# Fitting a nanobody to a helical patch on a glycosyltransferase

A tyrosine stands out on this site, its aromatic ring set among helices rich in glutamate and arginine. The target is a glycosyltransferase from Eubacteriales, possibly just one domain of it, and the binder is a 125-residue nanobody. All structures and binding outcomes here come from computation, not experiment.

Target sequence: MRSLDMKYSVLMPVYRKENPSYFYRAALSMMKQSVPPDEFVLVCDGPLTEELDAVIRELEETWFEQVKVVRLPENRGI

Starting nanobody: DVQLVESGGGLVQPGGSLRLSCAASGRITSRTAFGWFRQAPGKEREFVVAIRDLVILEDAVSLEGRFTISRDNAKNTVYLQINSLRPEDTAVYYCASANLPSLDEALYPDELDYWGQGTLVTVSS

Modelled complex:
């Protein structure tokens, strides 16, 4: 089917007050779609909590080819 | 190489609460996942919830809201808080562990390497 050839990237910002369980479930839902993104970019807006860093590590381990992590200093520009 | 010791089971009235503990020792790594399972009389062992590091990997949707998992990294101990207990929650509760590379699905009993002895939860009527 023609739709199975679509390629796209998703950019998701993450900041320290994000709920870790909600973030994890949202990321899982996105990656488990019938046409998941080719690239899932997690943009960390400043230092994160220990729980959020654990979620990011879990996502990197699960989808090492698709998940990319970009870490920004506290000065948000996104 | 991993030892798991559950505690906290007992006899409770309907609507009551219990906190189960799973003390882990031995060769535990960052990839070690811990799961809670339960087995009611005459039934197959069923999955409750799993955690790795501080991430809840999977939980049984039908139990959401009554069962809360947490982990104390300093004590290497995983907890299961069970609230609003019902007679159908009567079961032996097991802690289990495995080194899983990248599972995002419920843990299957056949895939777990180490099991605790179990702790009995009885909900009276």
């Amino acid at each position: 089917m023609r739709s199975l050839d679509m390629k796209y990237s998703v950019l998701m910002p993450v900041y320290r007050k994000e709920n870790p369980s909600y973030f994890y479930r949202a990321a899982l839902s996105m990656m488990k779609q019938s046409v998941p993104p080719d690239e899932f970019v997690l943009v960390c807006d400043g230092p994160l909590t220990e729980e959020l860093d654990a979620v990011i590590r879990e996502l990197e381990e699960t989808w090492f080819e698709q998940v990319k992590v970009v870490r920004l200093p506290e000065n948000r520009g996104i | 190489d991993v030892q798991l010791v559950e505690s906290g089971g007992g006899l409770v009235q309907p609507g009551g609460s219990l906190r189960l503990s799973c003390a882990a020792s031995g060769r535990i790594t960052s990839r070690t996942a811990f799961g809670w399972f339960r087995q009611a009389p005459g039934k197959e062992r069923e999955f409750v919830v799993a955690i790795r590091d501080l991430v809840i990997l999977e939980d049984a949707v039908s139990l959401e809201g009554r069962f809360t998992i947490s982990r104390d990294n300093a004590k290497n101990t995983v907890y299961l808080q069970i609230n609003s207990l019902r007679p159908e929650d009567t079961a032996v509760y097991y802690c289990a562990s495995a080194n899983l590379p990248s599972l995002d699905e419920a843990l299957y009993p056949d895939e777990l390497d180490y099991w605790g002895q179990g702790t009995l939860v009885t909900v009276s009527s």

Numbering is sequential along each chain, not an antibody scheme. Each mutant is built on the best design so far, the template, and every swap is in the binder.

## CDR1, CDR2 and the acidic helix

The first mutant combines R52→S, L54→Y and V55→L in CDR2, and predicted affinity falls. In the template, binder R52 forms a salt bridge with target E58, binder L54 rests on target E50 and E51, and binder V55 nestles among target Y24, A54, V55 and E58. Serine gives up the charge, while the larger side chains may crowd the helix. The mutant has no reliable pose, so these are inferences.

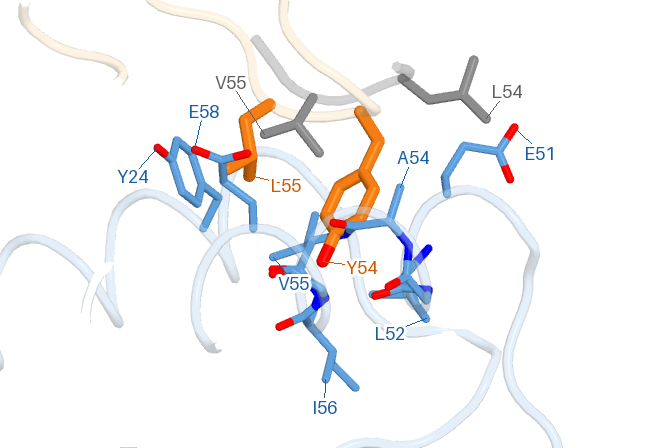
Binder V55→L and L54→Y overlaid on the template pose near target Y24, E51, A54 and E58, with old side chains gray, new ones orange and target residues blue. These views use one predicted model apiece and draw its polar contacts as dashes; the description keeps to bonds found in a majority of the models.

With A33→S in CDR1 and S102→A in CDR3, predicted affinity also drops. Binder A33 has no lasting target contact, and S102 only grazes target E61 and T62. The mutant's placement is uncertain, and such faint contacts don't explain the loss.

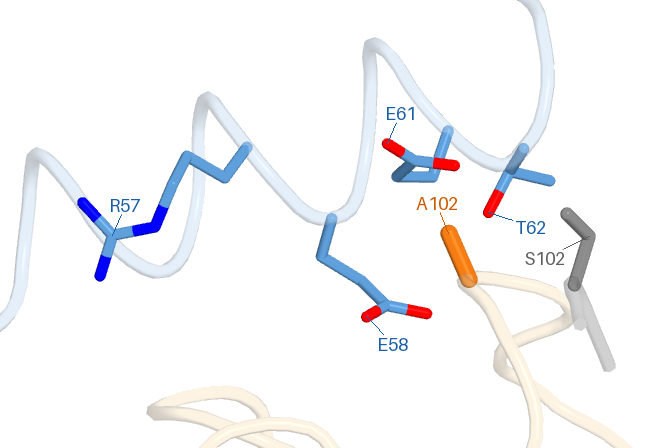
Binder S102→A overlaid on the template pose beside target E61 and T62.

Next come R31→N, L57→H and S102→H, which lower predicted affinity. Binder R31 pairs with target E58 and lies against E61, an acidic spot that neutral asparagine probably suits less well. Binder L57 hydrogen-bonds to target R25 through its backbone, which histidine could in principle still do. No dependable pose emerges to show what either histidine touches.

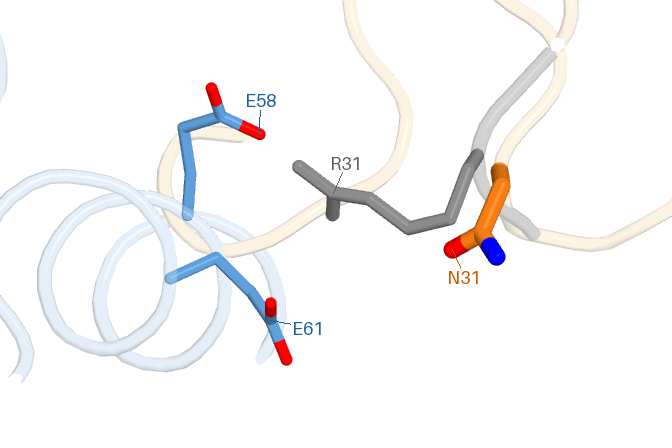
Binder R31→N overlaid on the template pose near target E58 and E61.

## CDR3 at the end of the helix

Predicted affinity falls for S102→A with E111→V. Alanine removes the hydroxyl near target E61 and T62, while binder E111 has no steady target partner to lose. An effect on the shape of CDR3 is possible, but the unsettled pose offers no evidence.

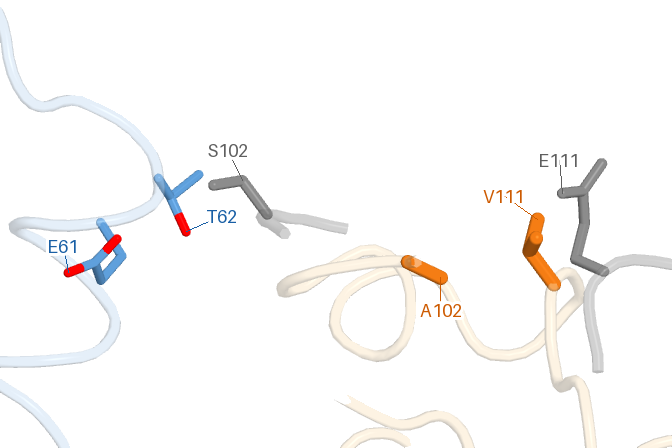
Binder S102→A and E111→V overlaid on the template pose, with target E61 and T62.

Pairing S102→I with D104→Y gives a decline in predicted affinity too. Binder D104 only brushes target K32 and W63, and S102 is similarly peripheral. Both swaps replace small polar groups with greasier bulk that may not fit here, though the mutant cannot be placed with confidence.

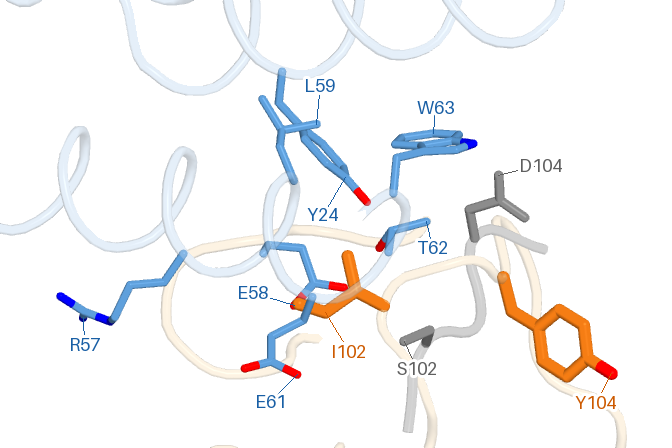
Binder D104→Y and S102→I overlaid on the template pose near target Y24, E61, T62 and W63.

## Charge pairs and packing along the helix

The CDR2 swaps D53→E and D59→V bring predicted affinity down. Binder D53 sits against target A54 and forms a salt bridge with target R57, whereas D59 skims target R25. Glutamate keeps the charge but reaches farther, and valine removes an acid near an arginine. Either could matter, and the pose is too doubtful to tell.

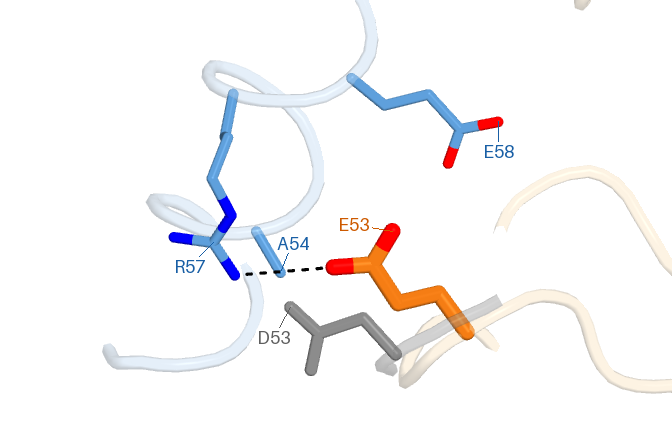
Binder D53→E with target A54, R57 and E58.

When R31→H and R52→Q go in together, predicted affinity falls. Both binder arginines form salt bridges with target E58 in the template. Glutamine is neutral and histidine mostly so, which makes lost charge pairing a reasonable guess, although no convincing pose results.

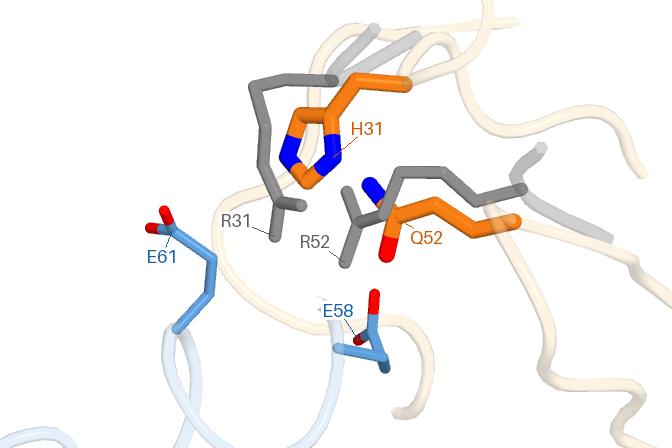
Binder R31→H and R52→Q overlaid on the template pose at target E58 and E61.

A mutant carrying L54→I, E58→D and S102→Q loses predicted affinity. Isoleucine branches closer to the backbone than leucine, which may spoil the fit against target E50 and E51. Binder E58 makes only glancing contact with target R25, as S102 does with target E61 and T62. With three swaps and no firm pose, the cause stays open.

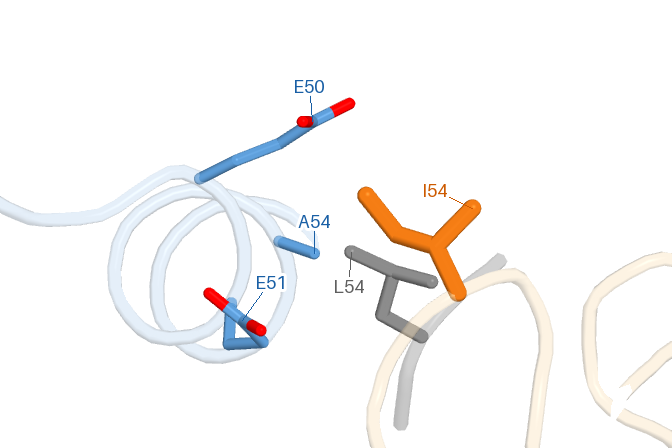
Binder L54→I beside target E50, E51 and A54.

For R31→L, L54→V and L103→T, predicted affinity goes down. Leucine cannot replace binder R31's salt bridge to target E58, and valine has less reach than L54 toward target E50 and E51. Binder L103 hardly meets target E58 in the template. Lost charge and packing are plausible causes, but the new placement is unreliable.

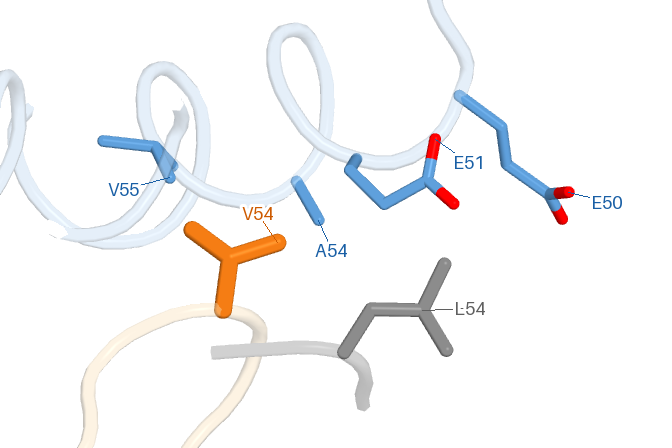
Binder L54→V overlaid on the template pose near target E50, E51 and A54.

## The helix bearing target Y24, R25 and K32

With E58→D and D104→K, predicted affinity rises sharply, and this mutant becomes the template. Where binder E58 merely grazed target R25, the shorter D58 forms a salt bridge with it and a hydrogen bond to target S21. Binder K104 goes beyond aspartate's light touch, lying against target L28, T62 and W63 and making a backbone hydrogen bond to target Y24.

Elsewhere, binder L54 gains packing on target A54, binder L57 on target Y24, and binder framework residue L63 on target R25, while binder R31 loses its bridge to target E58. The nanobody seems to settle more closely against this helix. Neither swap can take sole credit, and E58→D was also part of an earlier losing mutant.

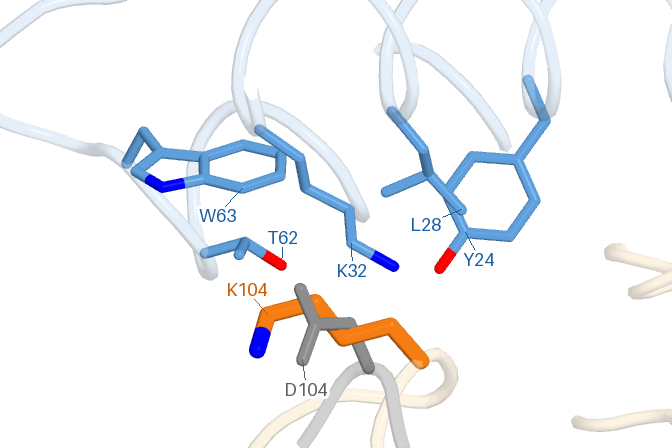
Binder D104→K among target Y24, L28, K32, T62 and W63.

Predicted affinity falls steeply with A33→S, D58→E and L107→R. Neither binder A33 nor L107 has a persistent target contact, but D58 engages target S21 and R25. Glutamate's extra methylene may push the carboxylate out of position, though there is no trustworthy pose to check.

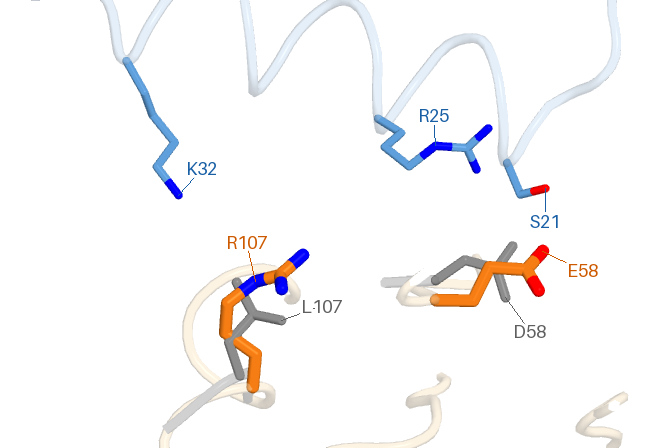
Binder D58→E and L107→R overlaid on the template pose, with target S21, R25 and K32.

Trying just A33→S and D58→E also produces a large fall in predicted affinity, again without a secure pose. L107→R is therefore not needed for the loss. Of these two swaps, only D58→E alters a direct contact, so disrupted bonding to target S21 and R25 is the likelier explanation.

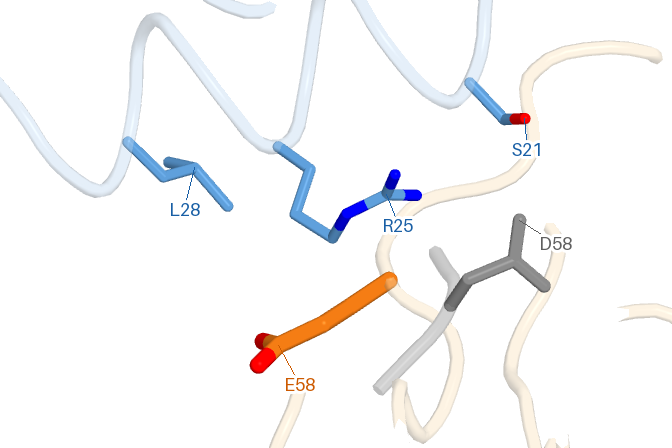
Binder D58→E overlaid on the template pose near target S21, R25 and L28.

The combination A33→S, K104→D and L107→R raises predicted affinity greatly, and all three swaps carry into the new template. Binder D104 keeps the backbone bond to target Y24 and the packing on L28. It trades lysine's contacts with target T62 and W63 for packing and a salt bridge with target K32, a natural partner for an acid. Binder R31 regains its bridge to target E58, while binder L103 stops packing on that residue.

Binder S33 still has no steady contact, and R107 brings a positive charge near target K32, so contacts explain no benefit from either. Their presence in a winner does strengthen the case against D58→E in the previous two mutants.

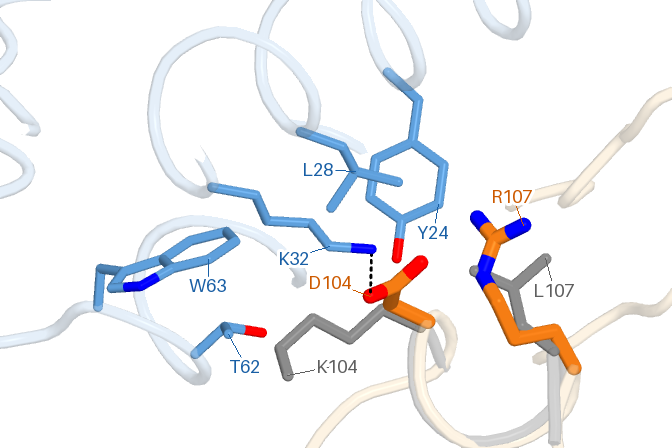
Binder K104→D and L107→R near target Y24, L28 and K32.

Swapping both acids, D58→Q and D104→V, makes predicted affinity plunge. In the template, binder D58 pairs with target R25 and D104 with target K32. Neither replacement can form a salt bridge, which probably matters, but the pose is uncertain and the two effects cannot be separated.

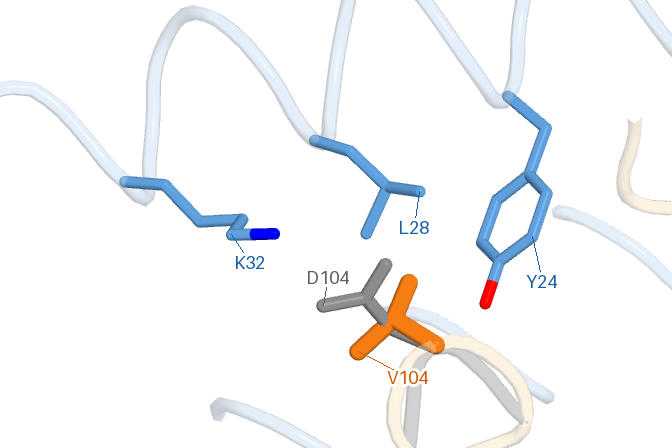
Binder D104→V overlaid on the template pose beside target Y24, L28 and K32.

## The nonpolar patch between the helices

V55→F with L103→I sends predicted affinity far down. Binder V55 fits against target Y24, A54 and V55, where a phenyl ring may be too large. Binder L103 packs on target Y24 and makes a backbone hydrogen bond to target E58, an arrangement that isoleucine's branching could disturb. No reliable pose confirms either idea.

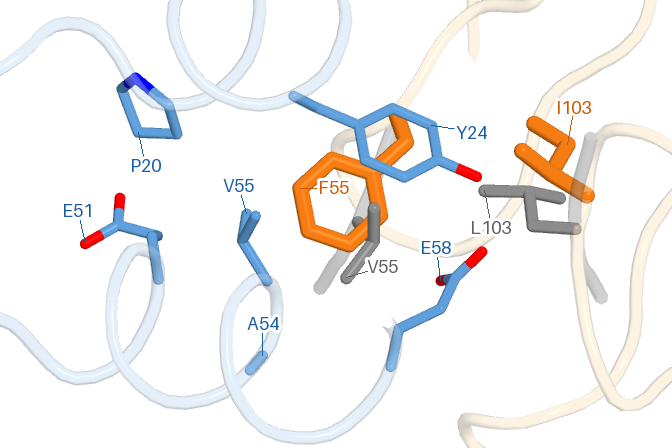
Binder V55→F and L103→I around target Y24, A54, V55 and E58.

Under I56→N, S102→T and L103→G, predicted affinity falls heavily. Binder I56 only skirts target S21 and Y24, while S102 rests on target T62. Glycine removes the leucine side chain that covers target Y24 and may loosen CDR3. That is a plausible cause, but it is not isolated and the placement remains doubtful.

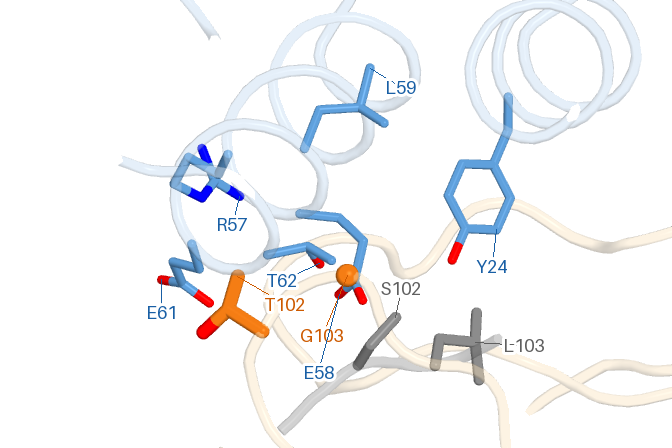
Binder S102→T and L103→G overlaid on the template pose near target Y24, E58 and T62.

## What this target wants

The best design is the template made by A33→S, K104→D and L107→R. It differs from the start by A33→S, E58→D and L107→R, with far higher predicted affinity and a confidently modelled interface.

Final nanobody: DVQLVESGGGLVQPGGSLRLSCAASGRITSRTSFGWFRQAPGKEREFVVAIRDLVILDDAVSLEGRFTISRDNAKNTVYLQINSLRPEDTAVYYCASANLPSLDEARYPDELDYWGQGTLVTVSS

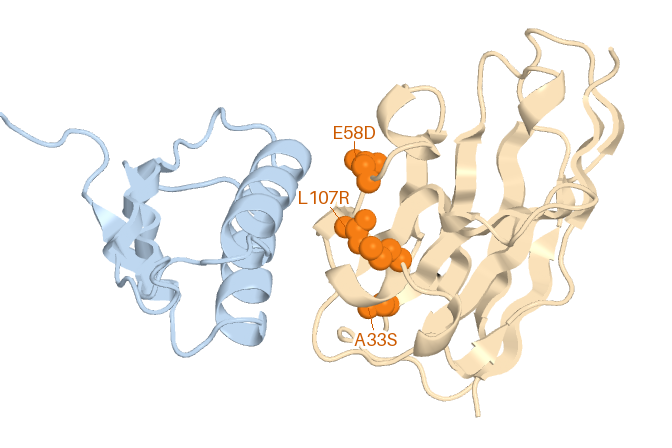
The whole final complex, with the target pale blue, the binder pale orange and side chains that differ from the start as orange spheres.

The predictions favor an aliphatic center ringed by matched charges. Binder V55, L57 and L103 cover target Y24, binder L54 lies on target E50, E51 and A54, and binder L63 rests on target R25. A small serine at binder 102 fits against target T62.

Around that center, arginines at binder 31 and 52 meet target E58, with R31 also reaching target E61. Aspartates at binder 53, 58 and 104 meet target R57, R25 and K32, respectively. Length seems especially important at binder 58, where aspartate also bonds to target S21 and glutamate appears too long. Binder 104 is more permissive, since lysine also features in a winning mutant.

The modelled results argue against neutralizing the paired charges, enlarging binder V55, or reshaping binder L54, S102 and L103. Every mutant carries several swaps, so these preferences are inferred from combinations.